Client: What is the starting design, and how does it sit?

Consultant: It is a nanobody against a YodL-like protein from Bacillaceae. All structures and binding effects here are computed, not measured.

Target: MLKSKRLSWSALRKKDYEIALFQTEHPRDRKGYRMVYRGIINAESHFDVVTKVFKMFNIKDLIPKNYQGRTVMSGDIIMIVDHYEKKRYYRLQSGGWTEVNRLHVC

Starting nanobody: EVQLQESGGGLVQAGGSLRLSCAASGSIASFYRMGWYRQAPGKQREVVAVIYSDGTINYVDSVKGRFTISRDNAKNTVYLQMNSLKPEDTAVYYCNVRRGILSDDTEWGKGTLVTVSS

The predicted pose of the binder on its target:
Amino acid sequence: MLKSKRLSWSALRKKDYEIALFQTEHPRDRKGYRMVYRGIINAESHFDVVTKVFKMFNIKDLIPKNYQGRTVMSGDIIMIVDHYEKKRYYRLQSGGWTEVNRLHVC
Amino acid sequence: EVQLQESGGGLVQAGGSLRLSCAASGSIASFYRMGWYRQAPGKQREVVAVIYSDGTINYVDSVKGRFTISRDNAKNTVYLQMNSLKPEDTAVYYCNVRRGILSDDTEWGKGTLVTVSS
């Protein structure tokens, strides 16, 4: 049995999540989502993922250089790919992020 | 419908290299996303590297600069070149394919064991 290297508690809780960010052409549209970003986010939870993505796209110095979408705002959807290719979807609303199903992105 | 079989795992000393292959029983040319995952003892399966149909590639930070994912559609095979291996890379490595962006239609290989000794 391989002996694991001892790590800090924070490092042991974090996982790498594959994510995709979806936006409509206009912020008020209810359909016509397009994928505008794909990446891997190291985070402690789905809540931490969506928080980090919000900061990434709303803090000027953190926005990826070749990003073509808008800042993250109400109506935007994040898909998080968890272990075993389990996918969950979160839409930003006035009260925060709410889980939605994949049909909202279609 | 598509079956995946990993190969190339084994025992290697730290600093060494291994090349993993994932052979598919059918065409992979139309798949949106292909990737490698790993599962260390007592841990959940986690993403390592992904390659998309447009050629875009993402790696987890812990393997950047050491691992390279690639694919050969003519051979229906996905590769993971692993260099500068560390004991922390010890895991069962699984390949996975996903047909569409949002698809629940995914396929998993059976895994290949990589053991990195110090």

Numbering runs sequentially along each chain. Binder R33 and R98 form salt bridges with target E18 and E85, while binder Y32, Y52, D54 and T56 surround target R38. CDR3 reaches target F22 and K87, and the framework rests against target H83 and Y84.

Client: Should R99K, I101W and T106S, all in CDR3, be considered a gain-of-binding mutant?

Consultant: No, it is predicted to lose binding. Tryptophan extends beyond target F22 to M35 and V105, but serine only grazes target E85, and binder Y32 loses its hydrogen bond to target R38. Neither residue at 99 makes steady contact.

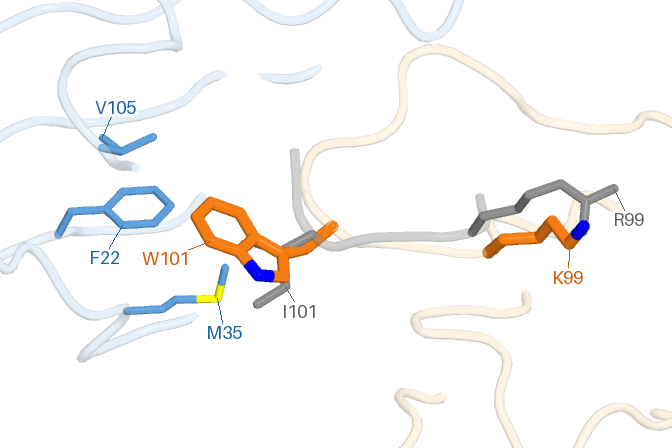
I101W and R99K near target F22, M35 and V105, with old side chains gray, new ones orange and target residues blue. Each close-up shows one of several predicted models, with close polar atoms joined by dashes; a bond that most other predictions lack is treated as absent in the text.

Client: What happens to binding with Y32W, N58F and T106N?

Consultant: Predicted binding falls sharply. The original residues touch target R38, I40 and E85, respectively. The mutant has no reliable placement, so the cause is unclear.

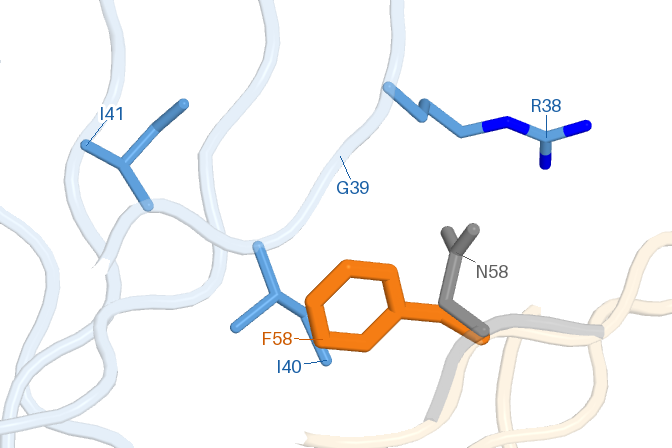
N58F overlaid on the earlier pose, near target R38 and I40.

Client: Is the effect of N58K with T106G on affinity positive, negative or null?

Consultant: Strongly negative, as modelled, with no dependable pose. Lysine may suit hydrophobic target I40 poorly, and glycine removes the side chain touching target E85.

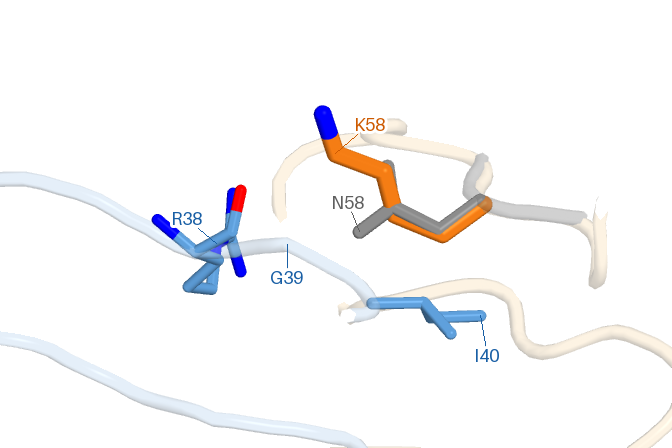
N58K overlaid on the earlier pose, beside target R38, G39 and I40.

Client: Does combining I101W, L102D and T106S gain binding?

Consultant: Yes, a gain is predicted, and this becomes the working design. Where isoleucine touches target F22, tryptophan also covers M35, M79, Y89, R102 and V105. Binder position 102 trades hydrophobic contacts for a salt bridge to target R102, and serine still meets target E85. Since I101W and T106S also appear in a losing mutant, their value seems to depend on the accompanying changes.

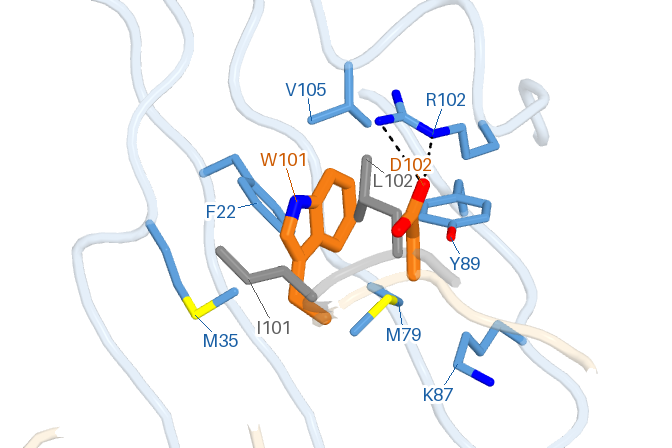
I101W and L102D among target F22, M35, M79, Y89 and R102.

Client: How does binding respond to N58R and Y59V in CDR2?

Consultant: It likely drops steeply. Arginine adds a hydrogen bond to target R38's backbone, but binder Y32 and T56 lose theirs to that residue, perhaps disturbed by the added positive charge. Position 59 only brushes target I40 either way.

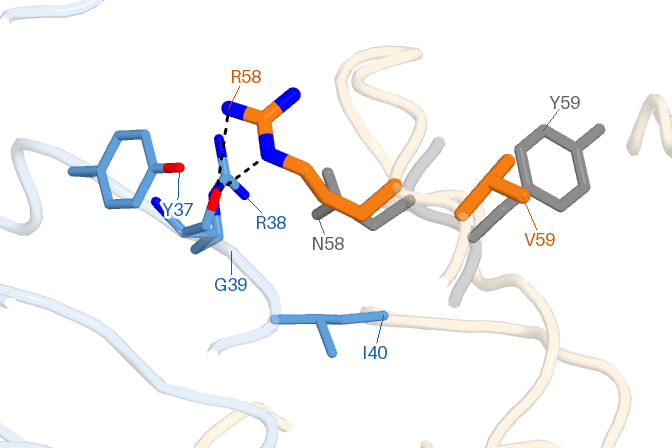
N58R and Y59V beside target R38, G39 and I40.

Client: Which way do R33F, D54E and D102N move affinity?

Consultant: Far downward in the prediction, with no trustworthy pose. All three alter salt bridge partners: phenylalanine cannot pair with target E18 and E85, glutamate lengthens the reach toward target R38, and asparagine offers target R102 no charge.

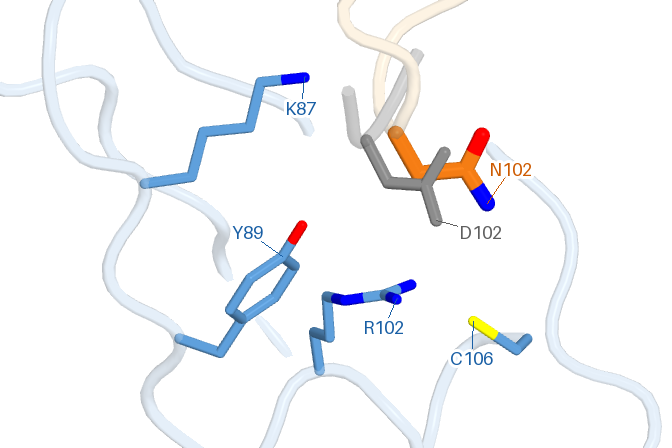
D102N near target K87, Y89 and R102.

Client: Is N96R with S106N a gain-of-binding mutant?

Consultant: No, a large loss is expected. Both CDR3 positions lose contact with target E85, as do binder R33's salt bridge and Y37's hydrogen bond. Arginine complements the charge but may be too bulky here.

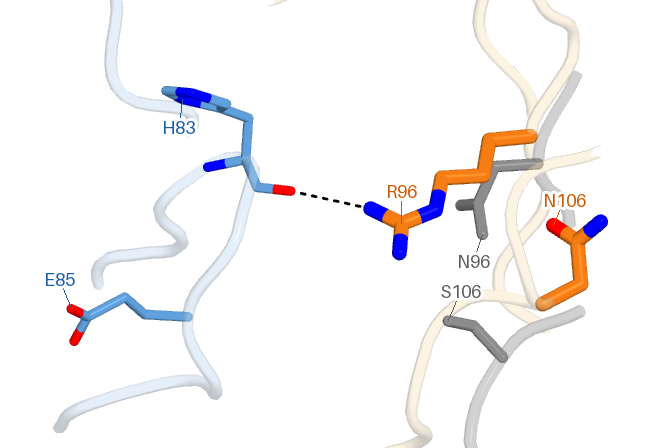
N96R and S106N near target H83 and E85.

Client: What happens with N58K, G100S and W101I?

Consultant: Binding likely falls a long way, and the placement is uncertain. Lysine again replaces a contact with target I40, and isoleucine offers less surface to the target's F22 patch. Binder G100 has no steady contact to lose.

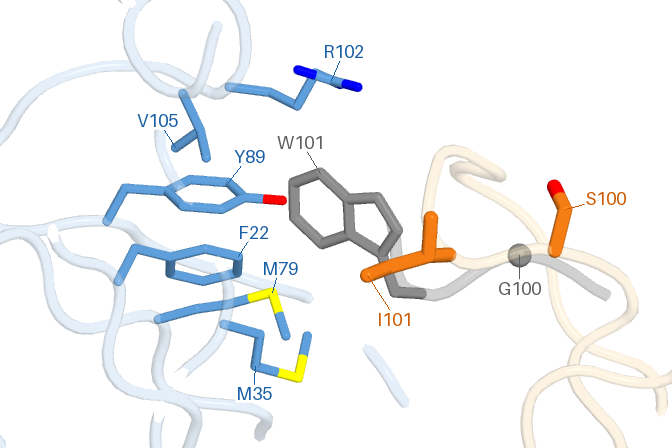
W101I and G100S overlaid on the earlier pose, near target F22, M35 and M79.

Client: Are T56V and W101I together positive, negative or null?

Consultant: Strongly negative, by prediction. Valine lacks the hydroxyl that bonds to target R38. Isoleucine keeps target F22, M35 and M79 but gives up Y89, R102 and V105. Binder R33 and Y37 also lose their bonds to target E85.

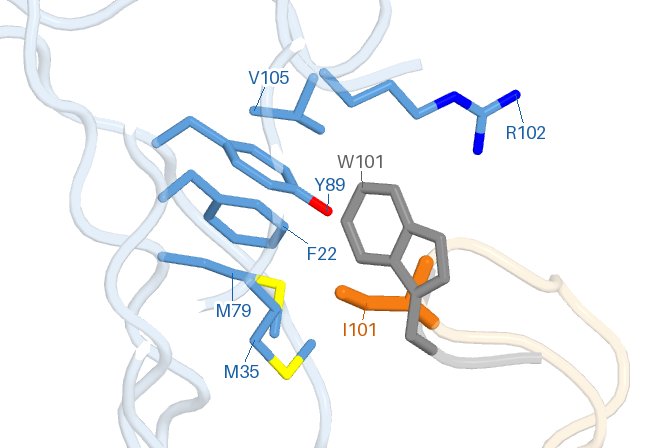
W101I against target F22, M35 and M79.

Client: Do W101L, D104E and S106M gain binding?

Consultant: No, modelled binding is much weaker, and the pose shifts. Leucine leaves the target's F22 patch for V81 and K87. Binder 104 loses its salt bridge to target K87, and 106 its contact with target E85.

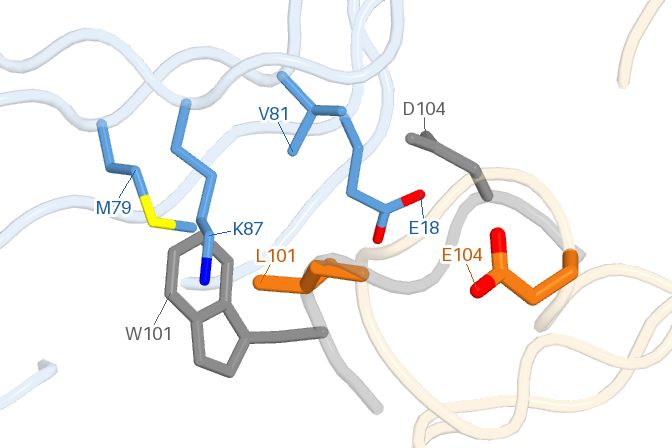
W101L and D104E near target V81 and K87, with the old binder overlaid on the new pose.

Client: Where does binding go with N58K, D102F and S106Q?

Consultant: Sharply down, the predictions suggest, without a credible pose. Phenylalanine cannot form the salt bridge to target R102, and longer side chains replace those touching target I40 and E85. Any could contribute.

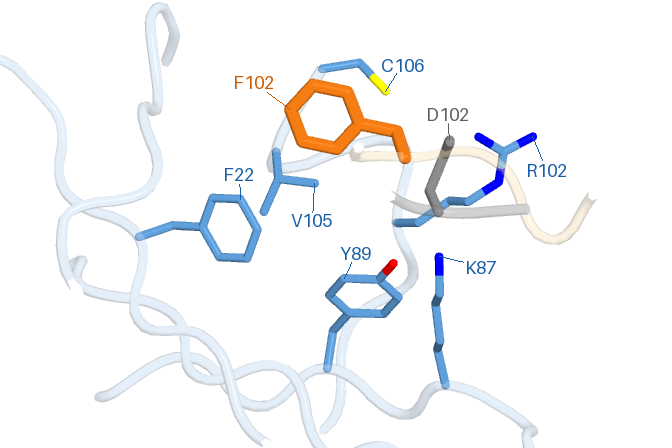
D102F near target F22, Y89 and R102.

Client: What is the effect of D104G with S106I?

Consultant: Very negative for predicted affinity. Glycine gives up the salt bridge to target K87. Isoleucine still touches target E85, but binder N96 no longer does, possibly through crowding.

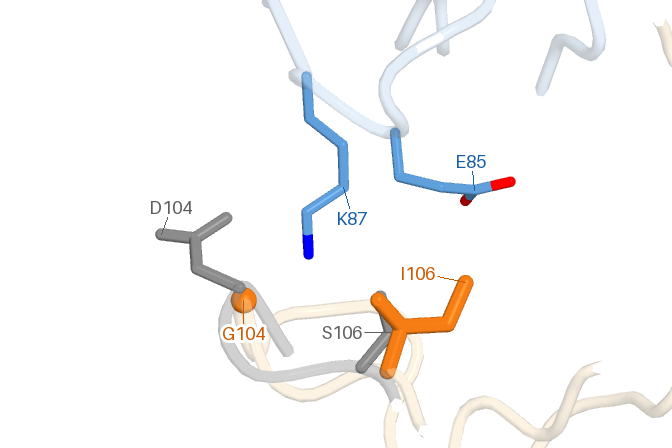
D104G and S106I beside target E85 and K87.

Client: Should I57T with N58L be considered a gain-of-binding mutant?

Consultant: Yes, it is predicted to gain binding and becomes the working design. Asparagine touches target I40, whereas leucine lies along R38, G39 and I40. A moderate, uncharged side chain plausibly suits that stretch. Position 57 makes no steady contact either way, though its contribution cannot be separated.

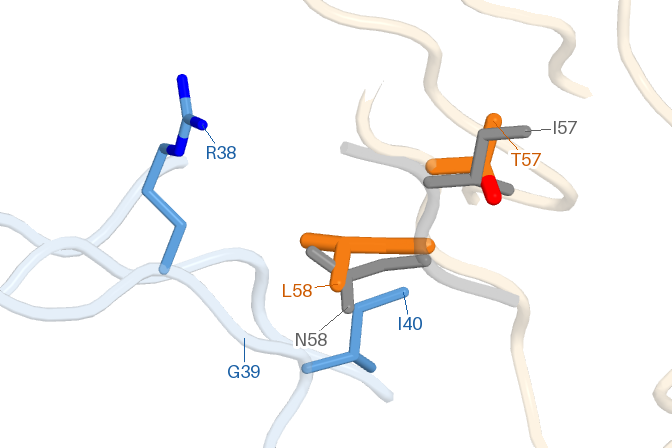
N58L and I57T beside target R38, G39 and I40.

Client: What happens with W101V and D104W?

Consultant: Binding likely declines steeply. Valine keeps target F22 and M35 but loses M79 and V105, apparently too short to span the patch. Binder D104 only skims target K87 in the working design, and tryptophan adds little.

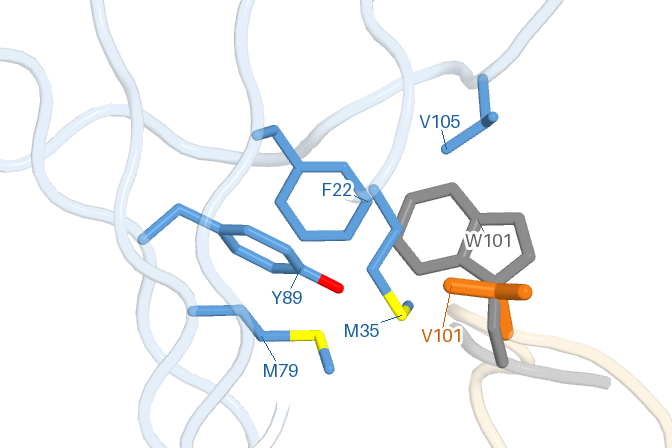
W101V near target F22, M35, M79 and V105.

Client: Is Y52E with T56R positive, negative or null?

Consultant: Strongly negative in the computation, with no settled pose. The original residues hydrogen bond to target E18 and R38, respectively. Each replacement matches its partner's charge, so repulsion is plausible.

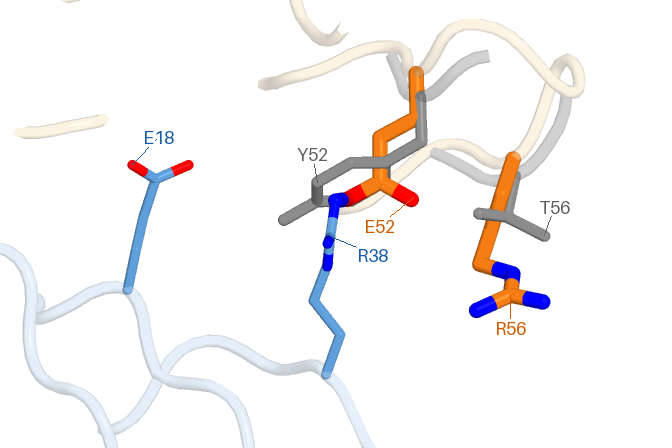
Y52E and T56R near target E18 and R38.

Client: Do V50G and S103R gain binding?

Consultant: No, predicted binding is about neutral, so the working design stays. Binder V50 has only a marginal contact with target E18 to lose. Position 103 bonds to target K87 through its backbone, which arginine preserves.

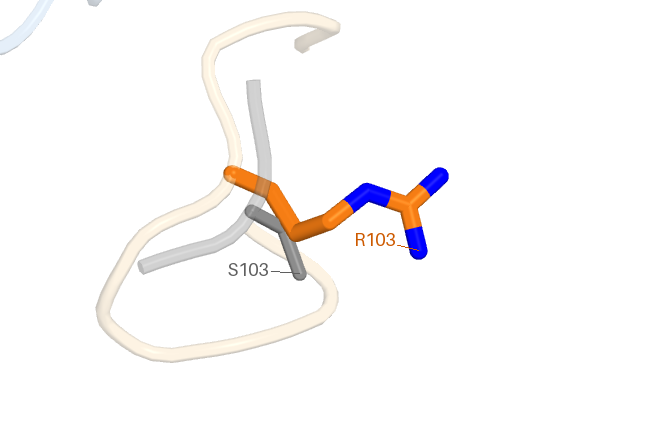
S103R, with no target residue close enough to draw.

Client: How does binding fare with L58K and R98K?

Consultant: It likely goes far down. K58 gains a hydrogen bond to target Y37 but leaves target R38. K98 loses the salt bridges to target E18 and E85 while staying near positive K87. Arginine's broad charged tip may be needed to span both acids.

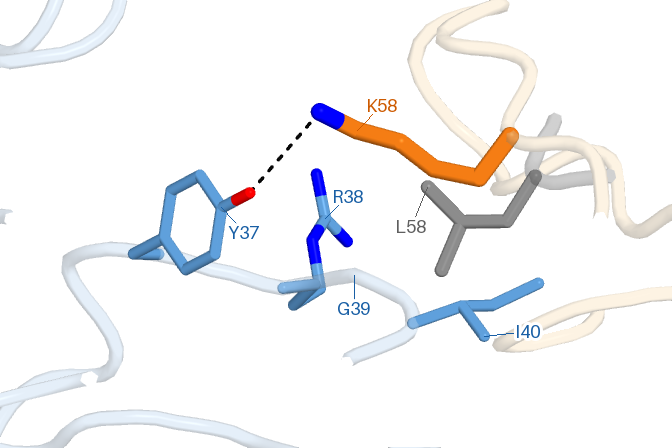
L58K beside target Y37, R38, G39 and I40.

Client: What effect do Y32D, Y59L and D104W have on affinity?

Consultant: A large negative one is expected. In CDR1, aspartate gains a salt bridge to target R38 but loses tyrosine's contact with target M35, and binder T56's bond to R38 disappears. The other two positions remain peripheral.

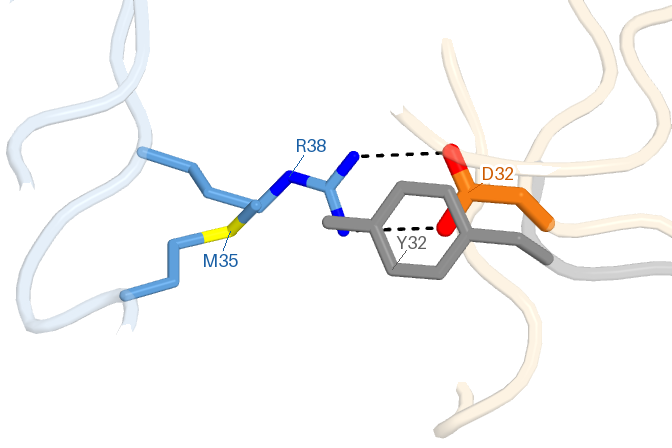
Y32D beside target M35 and R38.

Client: Is R33G with V50S and Y52D a gain-of-binding mutant?

Consultant: No, a heavy loss is predicted, and no pose is dependable. Glycine removes the salt bridges to target E18 and E85, while aspartate may repel E18. The old contact at binder 50 is minimal.

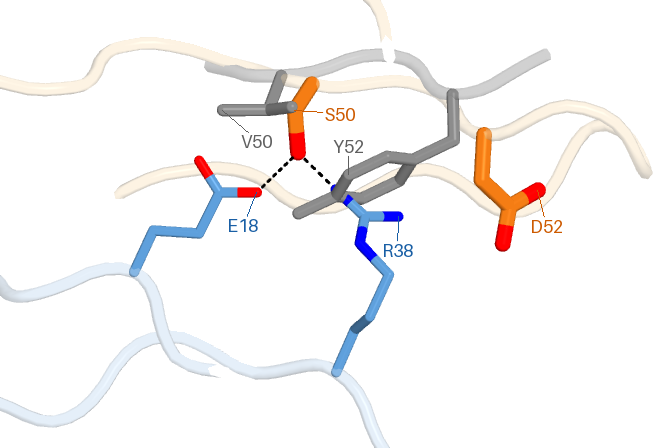
Y52D and V50S near target E18 and R38.

Client: Which design is best overall?

Consultant: The one carrying I57T, N58L, I101W, L102D and T106S. It is predicted to bind far better than the start, with a confidently modelled interface.

Final nanobody: EVQLQESGGGLVQAGGSLRLSCAASGSIASFYRMGWYRQAPGKQREVVAVIYSDGTTLYVDSVKGRFTISRDNAKNTVYLQMNSLKPEDTAVYYCNVRRGWDSDDSEWGKGTLVTVSS

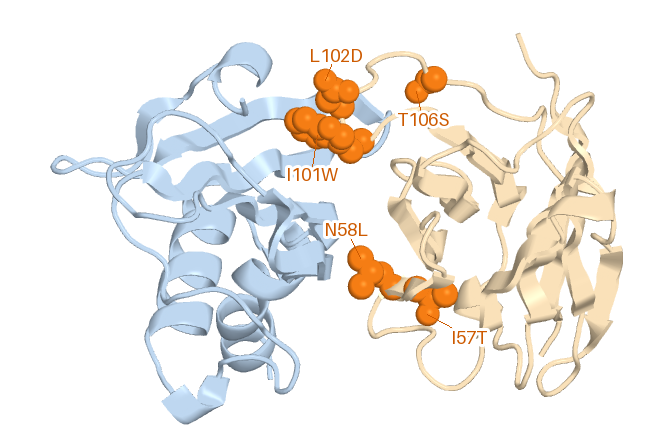
The final complex, with target pale blue, binder pale orange and changed side chains as orange spheres.

Client: What does this target want from a binder?

Consultant: The predictions favor arginines at binder 33 and 98 for target E18 and E85, with Y32, Y52, D54 and T56 around target R38. They favor leucine at binder 58 beside target I40, and tryptophan at 101 over the target's hydrophobic F22 patch, paired with aspartate at 102 for target R102. They disfavor positive charge at binder 56 or 58, shrinking 101, and enlarging 96 or 106 near target E85. Because every mutant combines mutations, these preferences remain inferences.